The target is a predicted Fe-Mo cluster-binding protein of the NifX family from Bacillota, or possibly one domain of it.

Target sequence: MRVGFASTDGIVINEHFGHAKYWEIYDIGTELSLVETRMVRAGCNCHDPSLFEEMLNVLSDCKALFVSKIGKEAAQFVAQKGIRIFEAAGDIEEIGRVIIEQEILDEVT

Starting antibody Fv, numbered sequentially along each chain: VH: QVQLVQSGAEVKKPGASVKVSCKASGYTFKFFYINWVRQAPGQGLEWMGLIDVGFGITNYAQKLQGRVTMTTDTSTSTAYMELRSLRSDDTAVYYCARGNLYTLGAYWGQGTLVTVSS VL: DIQMTQSPSSLSASVGDRVTITCKASQNVNSYLGWYQQKPGKAPKRLIYSASKLSSGVPSRFSGSGSGTEFTLTISNLQPEDFATYYCQQSNSYPYTFGQGTKLEIK

Backbone model:
């Protein structure tokens, strides 16, 4: 199960969806495994649908995305693409353990 | 352990409203959906709608649009379903279930009987 | 709305039998189909999700198959506790819809 975390430092989920330039890509199974850091063209908090489409194309292998904040309308757009979007704050490793323990992603596909 | 505990049975007159609660425990409430499903006596299951708890985004069955409201209180991990302008054919057991994208869910509340009679 | 049609509406079978319940969708639902068991006075119990994935704690004598518009629940080695009503349910498109149910009676 592949997941993206919006992060400026690779440690903490700290970026708004519209500003998220760097994404930490993890594979989540019984453990949390870093795959890579991906870069997307981040918007200036303008709600350009073509920018969101471009971002989601870069992240198209992800089943879920974690951001510190996202607007309701953008969240609906992401969900319509079959991607689960979450607002969370804190350490990627801590949130990753919650994902595994609570089986949050077991039924997303 | 994941639990969904619903409010008790209710008896209502036609034209009244009912609000059923569903208290969740044992998981991170905002990371899941809550579905509402009802079953009239001797009948099959009918999906009423859902709420994406994290964003407050709702989707209602078309036949209930305008009569139903689904909300949550994240501070108490409780989901609510309110059905207004009750009719006798709204007599049913009402269930909440923890869902996700593309799944209705494996965890269900115990059900709440709502009886609508004159 | 996507209509889900189950066949048969009811059946009787003996302990040890293999039974098959079919669910047809009026439109493509991909693999977003669940199977639920319900006993009188109880909440539904999910058996299968994503057409073929067995829910945790469900005996392996239950299996699901199919995709698109045609789906099958199979119960092998039927047990007395399998007396129940069975529903298919699609979650591809809103509104989510259930089949009309199949009542399984044990002889």
């Amino acid at each position: 199960m592949r997941v993206g975390f919006a992060s400026t430092d690779g440690i903490v989920i700290n970026e708004h969806f519209g500003h998220a330039k760097y994404w930490e890509i993890y594979d989540i199974g019984t453990e949390l495994s870093l795959v890579e850091t991906r870069m997307v063209r981040a918007g200036c908090n303008c709600h350009d649908p073509s920018l969101f489409e471009e971002m989601l194309n870069v992240l198209s292998d992800c089943k879920a995305l974690f951001v510190s904040k996202i607007g309701k309308e953008a969240a609906q757009f992401v969900a319509q693409k079959g991607i689960r979007i979450f607002e969370a704050a804190g350490d990627i490793e801590e949130i990753g353990r919650v994902i595994i323990e609570q089986e949050i992603l077991d039924e997303v596909t | 352990q994941v639990q969904l505990v619903q409010s008790g049975a209710e008896v209502k007159k036609p034209g009244a409203s009912v609000k059923v609660s569903c208290k969740a425990s044992g998981y991170t409430f905002k990371f899941f959906y809550i579905n509402w499903v009802r079953q009239a006596p001797g009948q099959g299951l009918e999906w009423m709608g859902l709420i994406d708890v994290g964003f407050g985004i709702t989707n209602y069955a078309q036949k209930l649009q305008g009569r139903v409201t689904m909300t949550t209180d994240t501070s108490t991990s409780t989901a609510y379903m309110e059905l207004r302008s009750l009719r006798s054919d709204d007599t049913a057991v009402y269930y909440c279930a923890r869902g996700n994208l593309y799944t209705l869910g494996a965890y269900w509340g115990q059900g709440t009987l709502v009886t609508v009679s004159s | 709305d996507i209509q889900m049609t189950q066949s048969p509406s009811s059946l009787s079978a003996s302990v040890g039998d293999r039974v098959t319940i079919t669910c047809k969708a009026s439109q493509n639902v991909n693999s977003y189909l669940g199977w639920y068991q319900q006993k009188p006075g109880k909440a539904p119990k999910r058996l299968i999700y994503s057409a073929s994935k067995l829910s945790s704690g469900v005996p392996s004598r239950f299996s699901g198959s199919g995709s698109g518009t045609e789906f099958t629940l199979t119960i092998s080695n039927l047990q007395p506790e399998d007396f129940a009503t069975y529903y298919c349910q699609q979650s591809n498109s809103y509104p989510y819809t259930f089949g009309q149910g199949t009542k399984l009676e044990i002889k």

All structures here, and all verdicts on whether binding rises, falls or holds, are computed rather than measured.

Q: In the starting baseline, VH F31 of CDR-H1 lies against target F86, A88 and I104, and its backbone hydrogen-bonds to target R84. VH Y27 only grazes target Q102, as VH Y102 does target G82 and V108. Is VH Y27F+F31L+Y102A favourable or unfavourable for binding?

A: Strongly unfavourable, by prediction. The variant cannot be placed reliably on the target. VH F31 has the most contacts to lose, but three simultaneous changes leave the cause open.

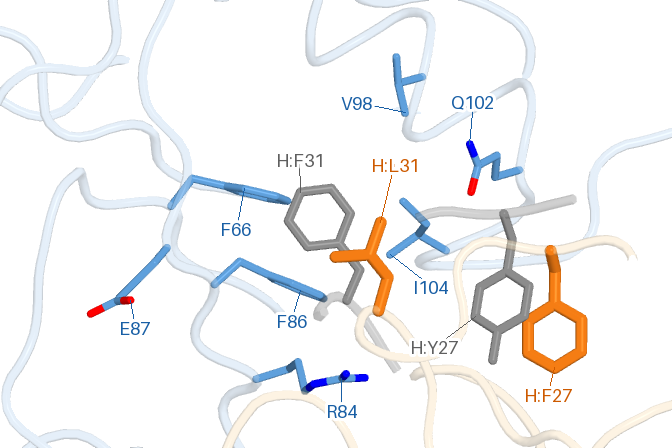
VH F31L and Y27F near target R84, F86, Q102 and I104, with old side chains gray, new ones orange and target residues blue. The close-ups each come from a single predicted structure, whose polar contacts are dashed; a bond that most other predictions lack is treated as absent in the text.

Q: Take VH F31L alone, replacing the ring that meets target F86, A88 and I104. True or false: it makes the antibody a weaker binder?

A: True, it is predicted to be far weaker, again with no dependable binding mode. Leucine is hydrophobic too, but probably lacks the broad, flat face needed to cover this patch.

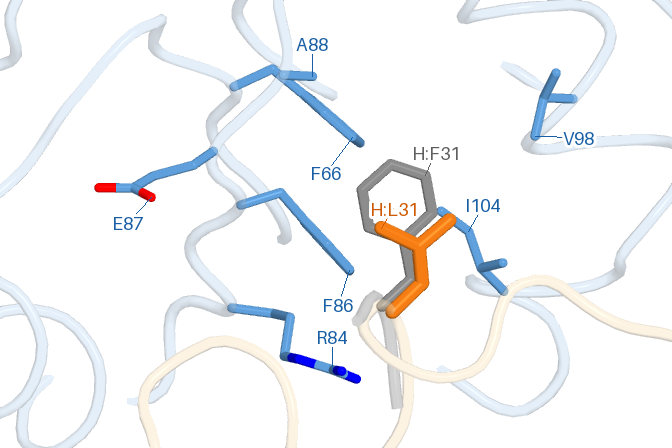
VH F31L with target F86, A88 and I104.

Q: VH T28 hydrogen-bonds to target Q102, VH Y33 rests against target R84, and VH N100 in CDR-H3 hydrogen-bonds to target R84 and the I104 backbone. How does binding shift, if at all, with VH T28L+Y33D+N100Q?

A: It shifts downward in the model. VH L28 leans on target Q102, VH D33 forms a salt bridge with target R84, and VH Q100 keeps the old bonds while reaching target V108. However, VH K30 and F31 lose hydrogen bonds to target E87 and R84, respectively. The new charge pair may not repay the loss of a ring, though no change is isolated.

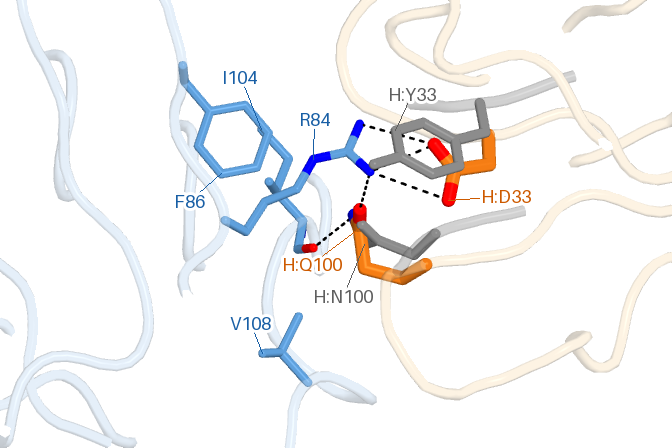
VH N100Q and Y33D with target R84, I104 and V108.

Q: VH T28 has its hydrogen bonds to target Q102, and VH I57 in CDR-H2 sits against target K72 and Q76 on a helix. After VH T28L+I57N, does the antibody bind more or less avidly?

A: More avidly, the prediction says, and this becomes the baseline. VH L28 trades hydrogen bonds for contact with target Q102 and I104. VH N57 keeps its neighbours and bonds to the target K72 backbone. Elsewhere, VH N100 gains a bond to the target D106 backbone, while VH K30 and T103 each lose one. Extra nonpolar burial or the new bonds could explain the gain.

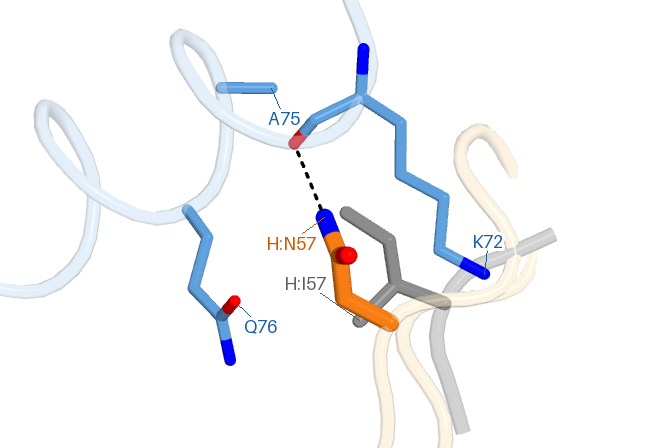
VH I57N with target K72, A75 and Q76.

Q: In this baseline, VH F31 touches target F86 and I104 and keeps its backbone bond to R84. Is VH F31L a gain or a loss here?

A: A large predicted loss, with no trustworthy placement on the target. The same result in two backgrounds suggests a real need for aromatic bulk.

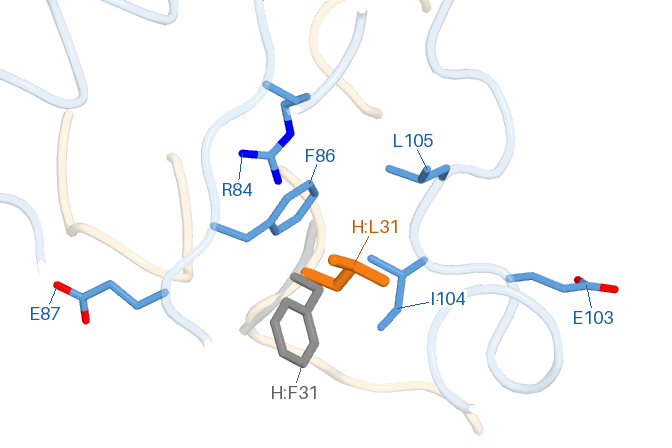
VH F31L, laid onto the earlier design's pose, with target R84, F86 and I104.

Q: The VH G56 backbone hydrogen-bonds to target K72, VH N57 engages target K72 and Q76, and VH L101 covers target G82, I83 and R84. Does VH G56E+N57I+L101R favour or disfavour binding?

A: It heavily disfavours predicted binding, and the model settles on no convincing complex. Arginine could be repelled by target R84, or glutamate could strain a loop shaped around glycine, but this variant cannot separate the possibilities.

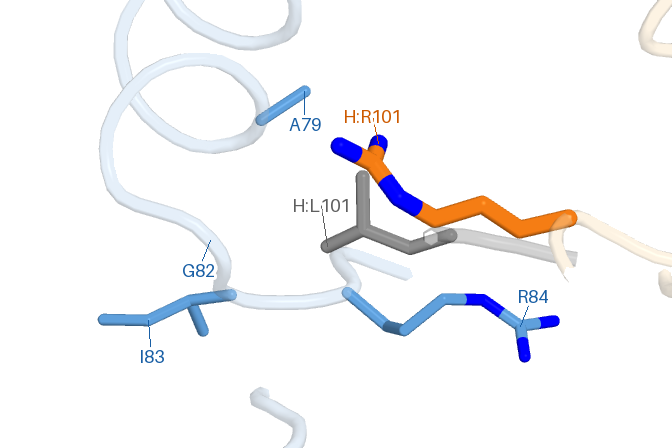
VH L101R with target A79, G82, I83 and R84.

Q: VH Y33 lies against target R84, and VH Y33F removes only its hydroxyl. Is that favourable or unfavourable?

A: Unfavourable, as computed. The ring still meets target R84, while VL R46 loses some contact with target E107. The contacts do not really explain the drop; perhaps the hydroxyl suits these polar surroundings.

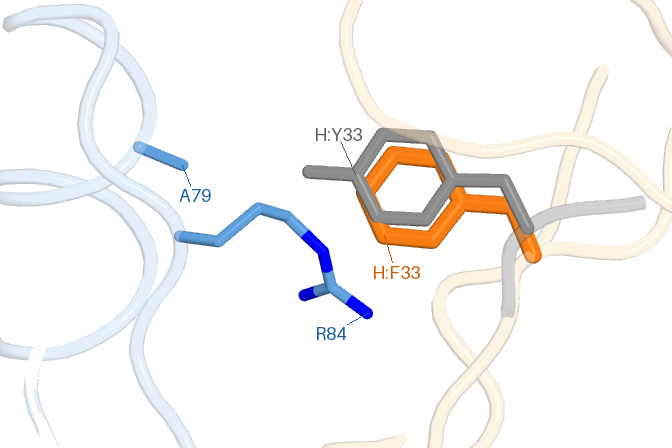
VH Y33F with target A79 and R84.

Q: VH F31 touches target F86 and I104, VH F55 spans target I70, A75, I85 and E87, and VH N57 bonds to the target K72 backbone. True or false: VH F31W+F55L+N57I weakens binding?

A: False, predicted binding strengthens, and all three changes enter the baseline. VH W31 keeps the old contacts, including the backbone bond to target R84, and adds target F66. VH L55 touches only target I70 and E87, and the restored VH I57 rests on target K72 and Q76 without a hydrogen bond. Tryptophan plausibly fills the hydrophobic patch better, although the credit belongs to the set.

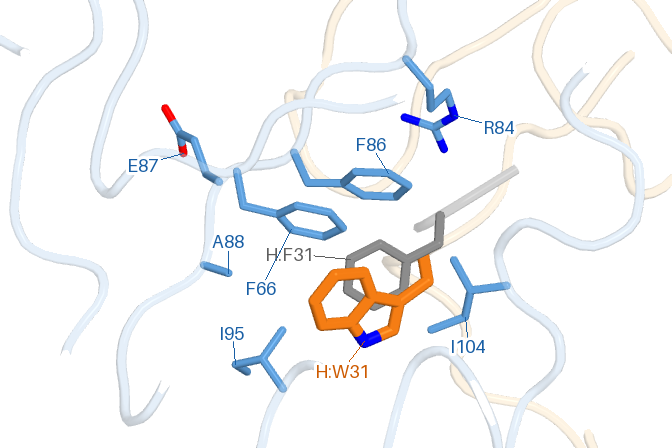
VH F31W with target F66, F86, I95 and I104.

Q: VH Y102 in CDR-H3 now rests against target G82. Which way, if either, does binding shift with VH Y102N?

A: Upward, according to the model, so the baseline takes this change too. VH N102 hardly reaches target G82, but neighbouring VH L101 gains contact with target A79. Removing a bulky ring may let the loop seat its leucine better.

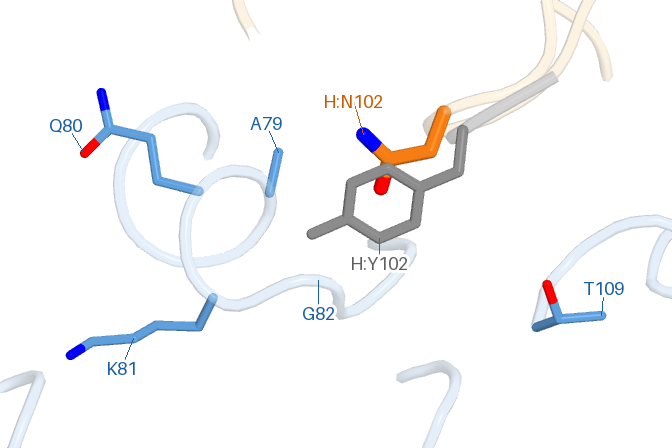
VH Y102N with target A79, Q80, K81 and G82.

Q: VH F32 lies against target I104, and VL Y32 in CDR-L1 just brushes target T109. After VH F32H + VL Y32F, is binding more or less avid?

A: Less avid, by prediction. VH H32 only skims target R84 and I104. VL F32 moves against target T109, but VL S50 loses its hydrogen bond to that residue. Either the weaker hydrophobic contact or the missing bond could be responsible.

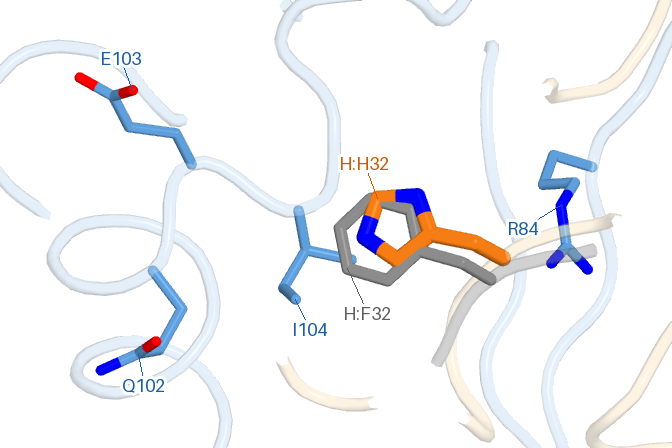
VH F32H with target R84, Q102 and I104.

Q: VH Y33 meets target R84, VH G54 grazes target E87, and VH L101 covers target A79, G82, I83 and R84. Would you call VH Y33F+G54R+L101M a gain or a loss?

A: A large computed loss, leaving the binding mode uncertain. VH Y33F already costs something alone. An arginine crowding CDR-H2, or a flexible methionine replacing a well-seated leucine, may add to that.

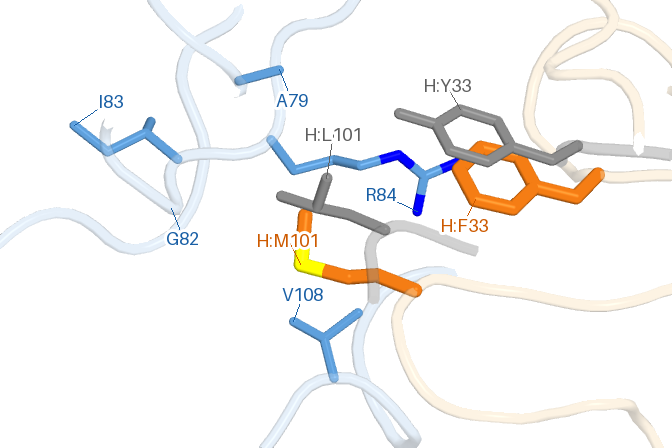
VH L101M and Y33F with target A79, G82, I83 and R84.

Q: VH W31 now contacts target F66, F86, I95 and I104, VH F32 touches target I104, and VH L55 touches target I70 and E87. Does VH W31F+F32H+L55F favour or disfavour binding?

A: It strongly disfavours binding in the model. VH F31 misses target F66 and I95, while VH H32 still meets target I104. VH F55 regains target A75 and I85, and VH R98 forms a salt bridge with target D106, yet these do not compensate. The drop exceeds that of the other VH F32H variant, suggesting that VH W31, VH L55 or both matter.

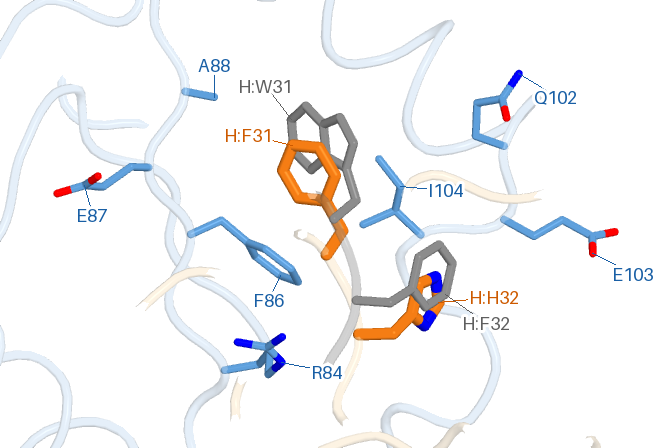
VH W31F and F32H with target R84, F86 and I104.

Q: VH Y33 lies along target R84, while VL Y32 has only a glancing contact with target T109. Is VH Y33G + VL Y32V favourable or unfavourable?

A: Very unfavourable, by prediction. Both new residues are almost out of reach of those partners. VH L55 also loses target I70, and VH L101 loses target G82 and I83. Removing the VH ring probably leaves a gap that unsettles nearby loops, though the VL change may contribute.

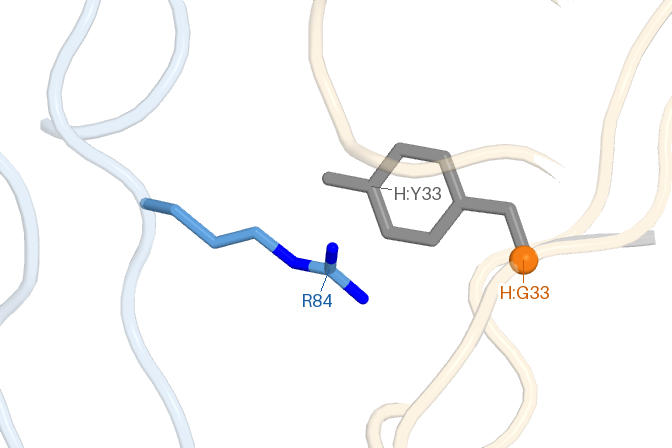
VH Y33G with target R84.

Q: VH Y33N alone replaces the ring beside target R84 with a small amide. True or false: the antibody becomes a weaker binder?

A: True, much weaker in the computation. VH N33 hydrogen-bonds to target R84, but VH W31 loses its backbone bond there, and VH L55 and L101 shift their contacts. The arginine seems to prefer a broad aromatic face, which can offer a cation–π interaction, to another hydrogen bond.

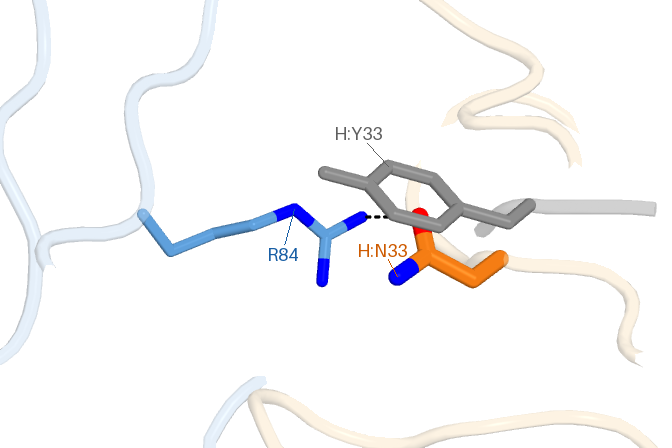
VH Y33N with target R84.

Q: VH I57 rests on target K72 and Q76, VH T103 bonds to the target E107 backbone, and VL S50 in CDR-L2 bonds to target T109. How does binding respond to VH I57D+T103H + VL S50Y?

A: Predicted binding shifts downward, so the baseline stays. VH D57 scarcely contacts target K72 and A75, forming no salt bridge. VH H103 keeps the backbone bond and adds one to target T109, against which VL Y50 now leans. Lost contact with the helix may outweigh these additions, but the changes are not separated.

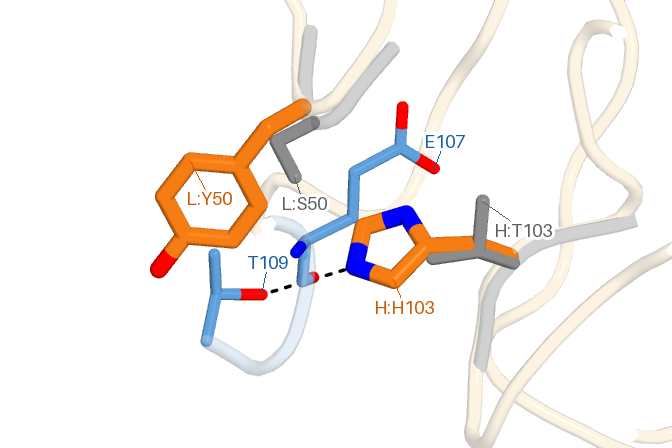
VH T103H and VL S50Y with target E107 and T109.

The best design overall carries VH T28L+F31W+F55L+Y102N, with VH I57 back as it began. It is predicted to bind far better than the start, through a confidently modelled interface.

Final sequence: VH: QVQLVQSGAEVKKPGASVKVSCKASGYLFKWFYINWVRQAPGQGLEWMGLIDVGLGITNYAQKLQGRVTMTTDTSTSTAYMELRSLRSDDTAVYYCARGNLNTLGAYWGQGTLVTVSS VL: DIQMTQSPSSLSASVGDRVTITCKASQNVNSYLGWYQQKPGKAPKRLIYSASKLSSGVPSRFSGSGSGTEFTLTISNLQPEDFATYYCQQSNSYPYTFGQGTKLEIK

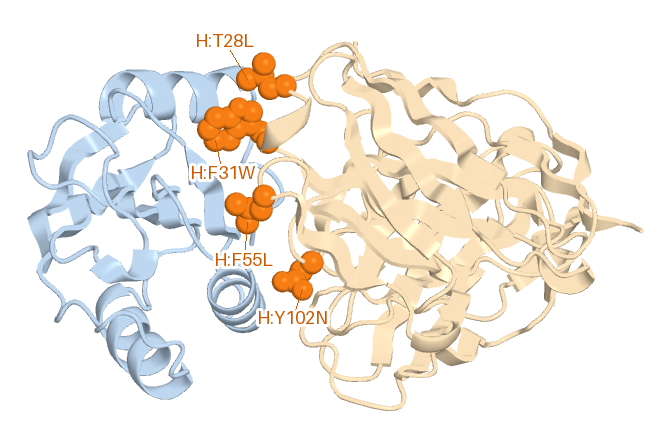
The final complex, with the target pale blue, the binder pale orange and side chains that differ from the start as orange spheres.

What does this target want? The predictions favour a large aromatic at VH 31 over target F66, F86, I95 and I104, with tryptophan in the best design. They favour tyrosine at VH 33 against target R84, which also receives a salt bridge from VH D52 and a hydrogen bond from VH N100. At VH 102, a small asparagine does better than tyrosine.

With less direct evidence, they favour hydrophobic side chains around this core: VH L28, F32, L55, I57 and L101. At the target's tail, the best model holds E107 with VH T103, VL R46 and VL Y49, and T109 with VL S50.

The predictions argue most clearly against leucine at VH 31 and against replacing VH Y33. Charged residues at VH 54, 56, 57 or 101 and histidine at VH 32 also warrant caution, although they appear only alongside other changes. An added hydrogen bond or salt bridge is no assurance of better predicted binding when it comes at the cost of a well-placed ring.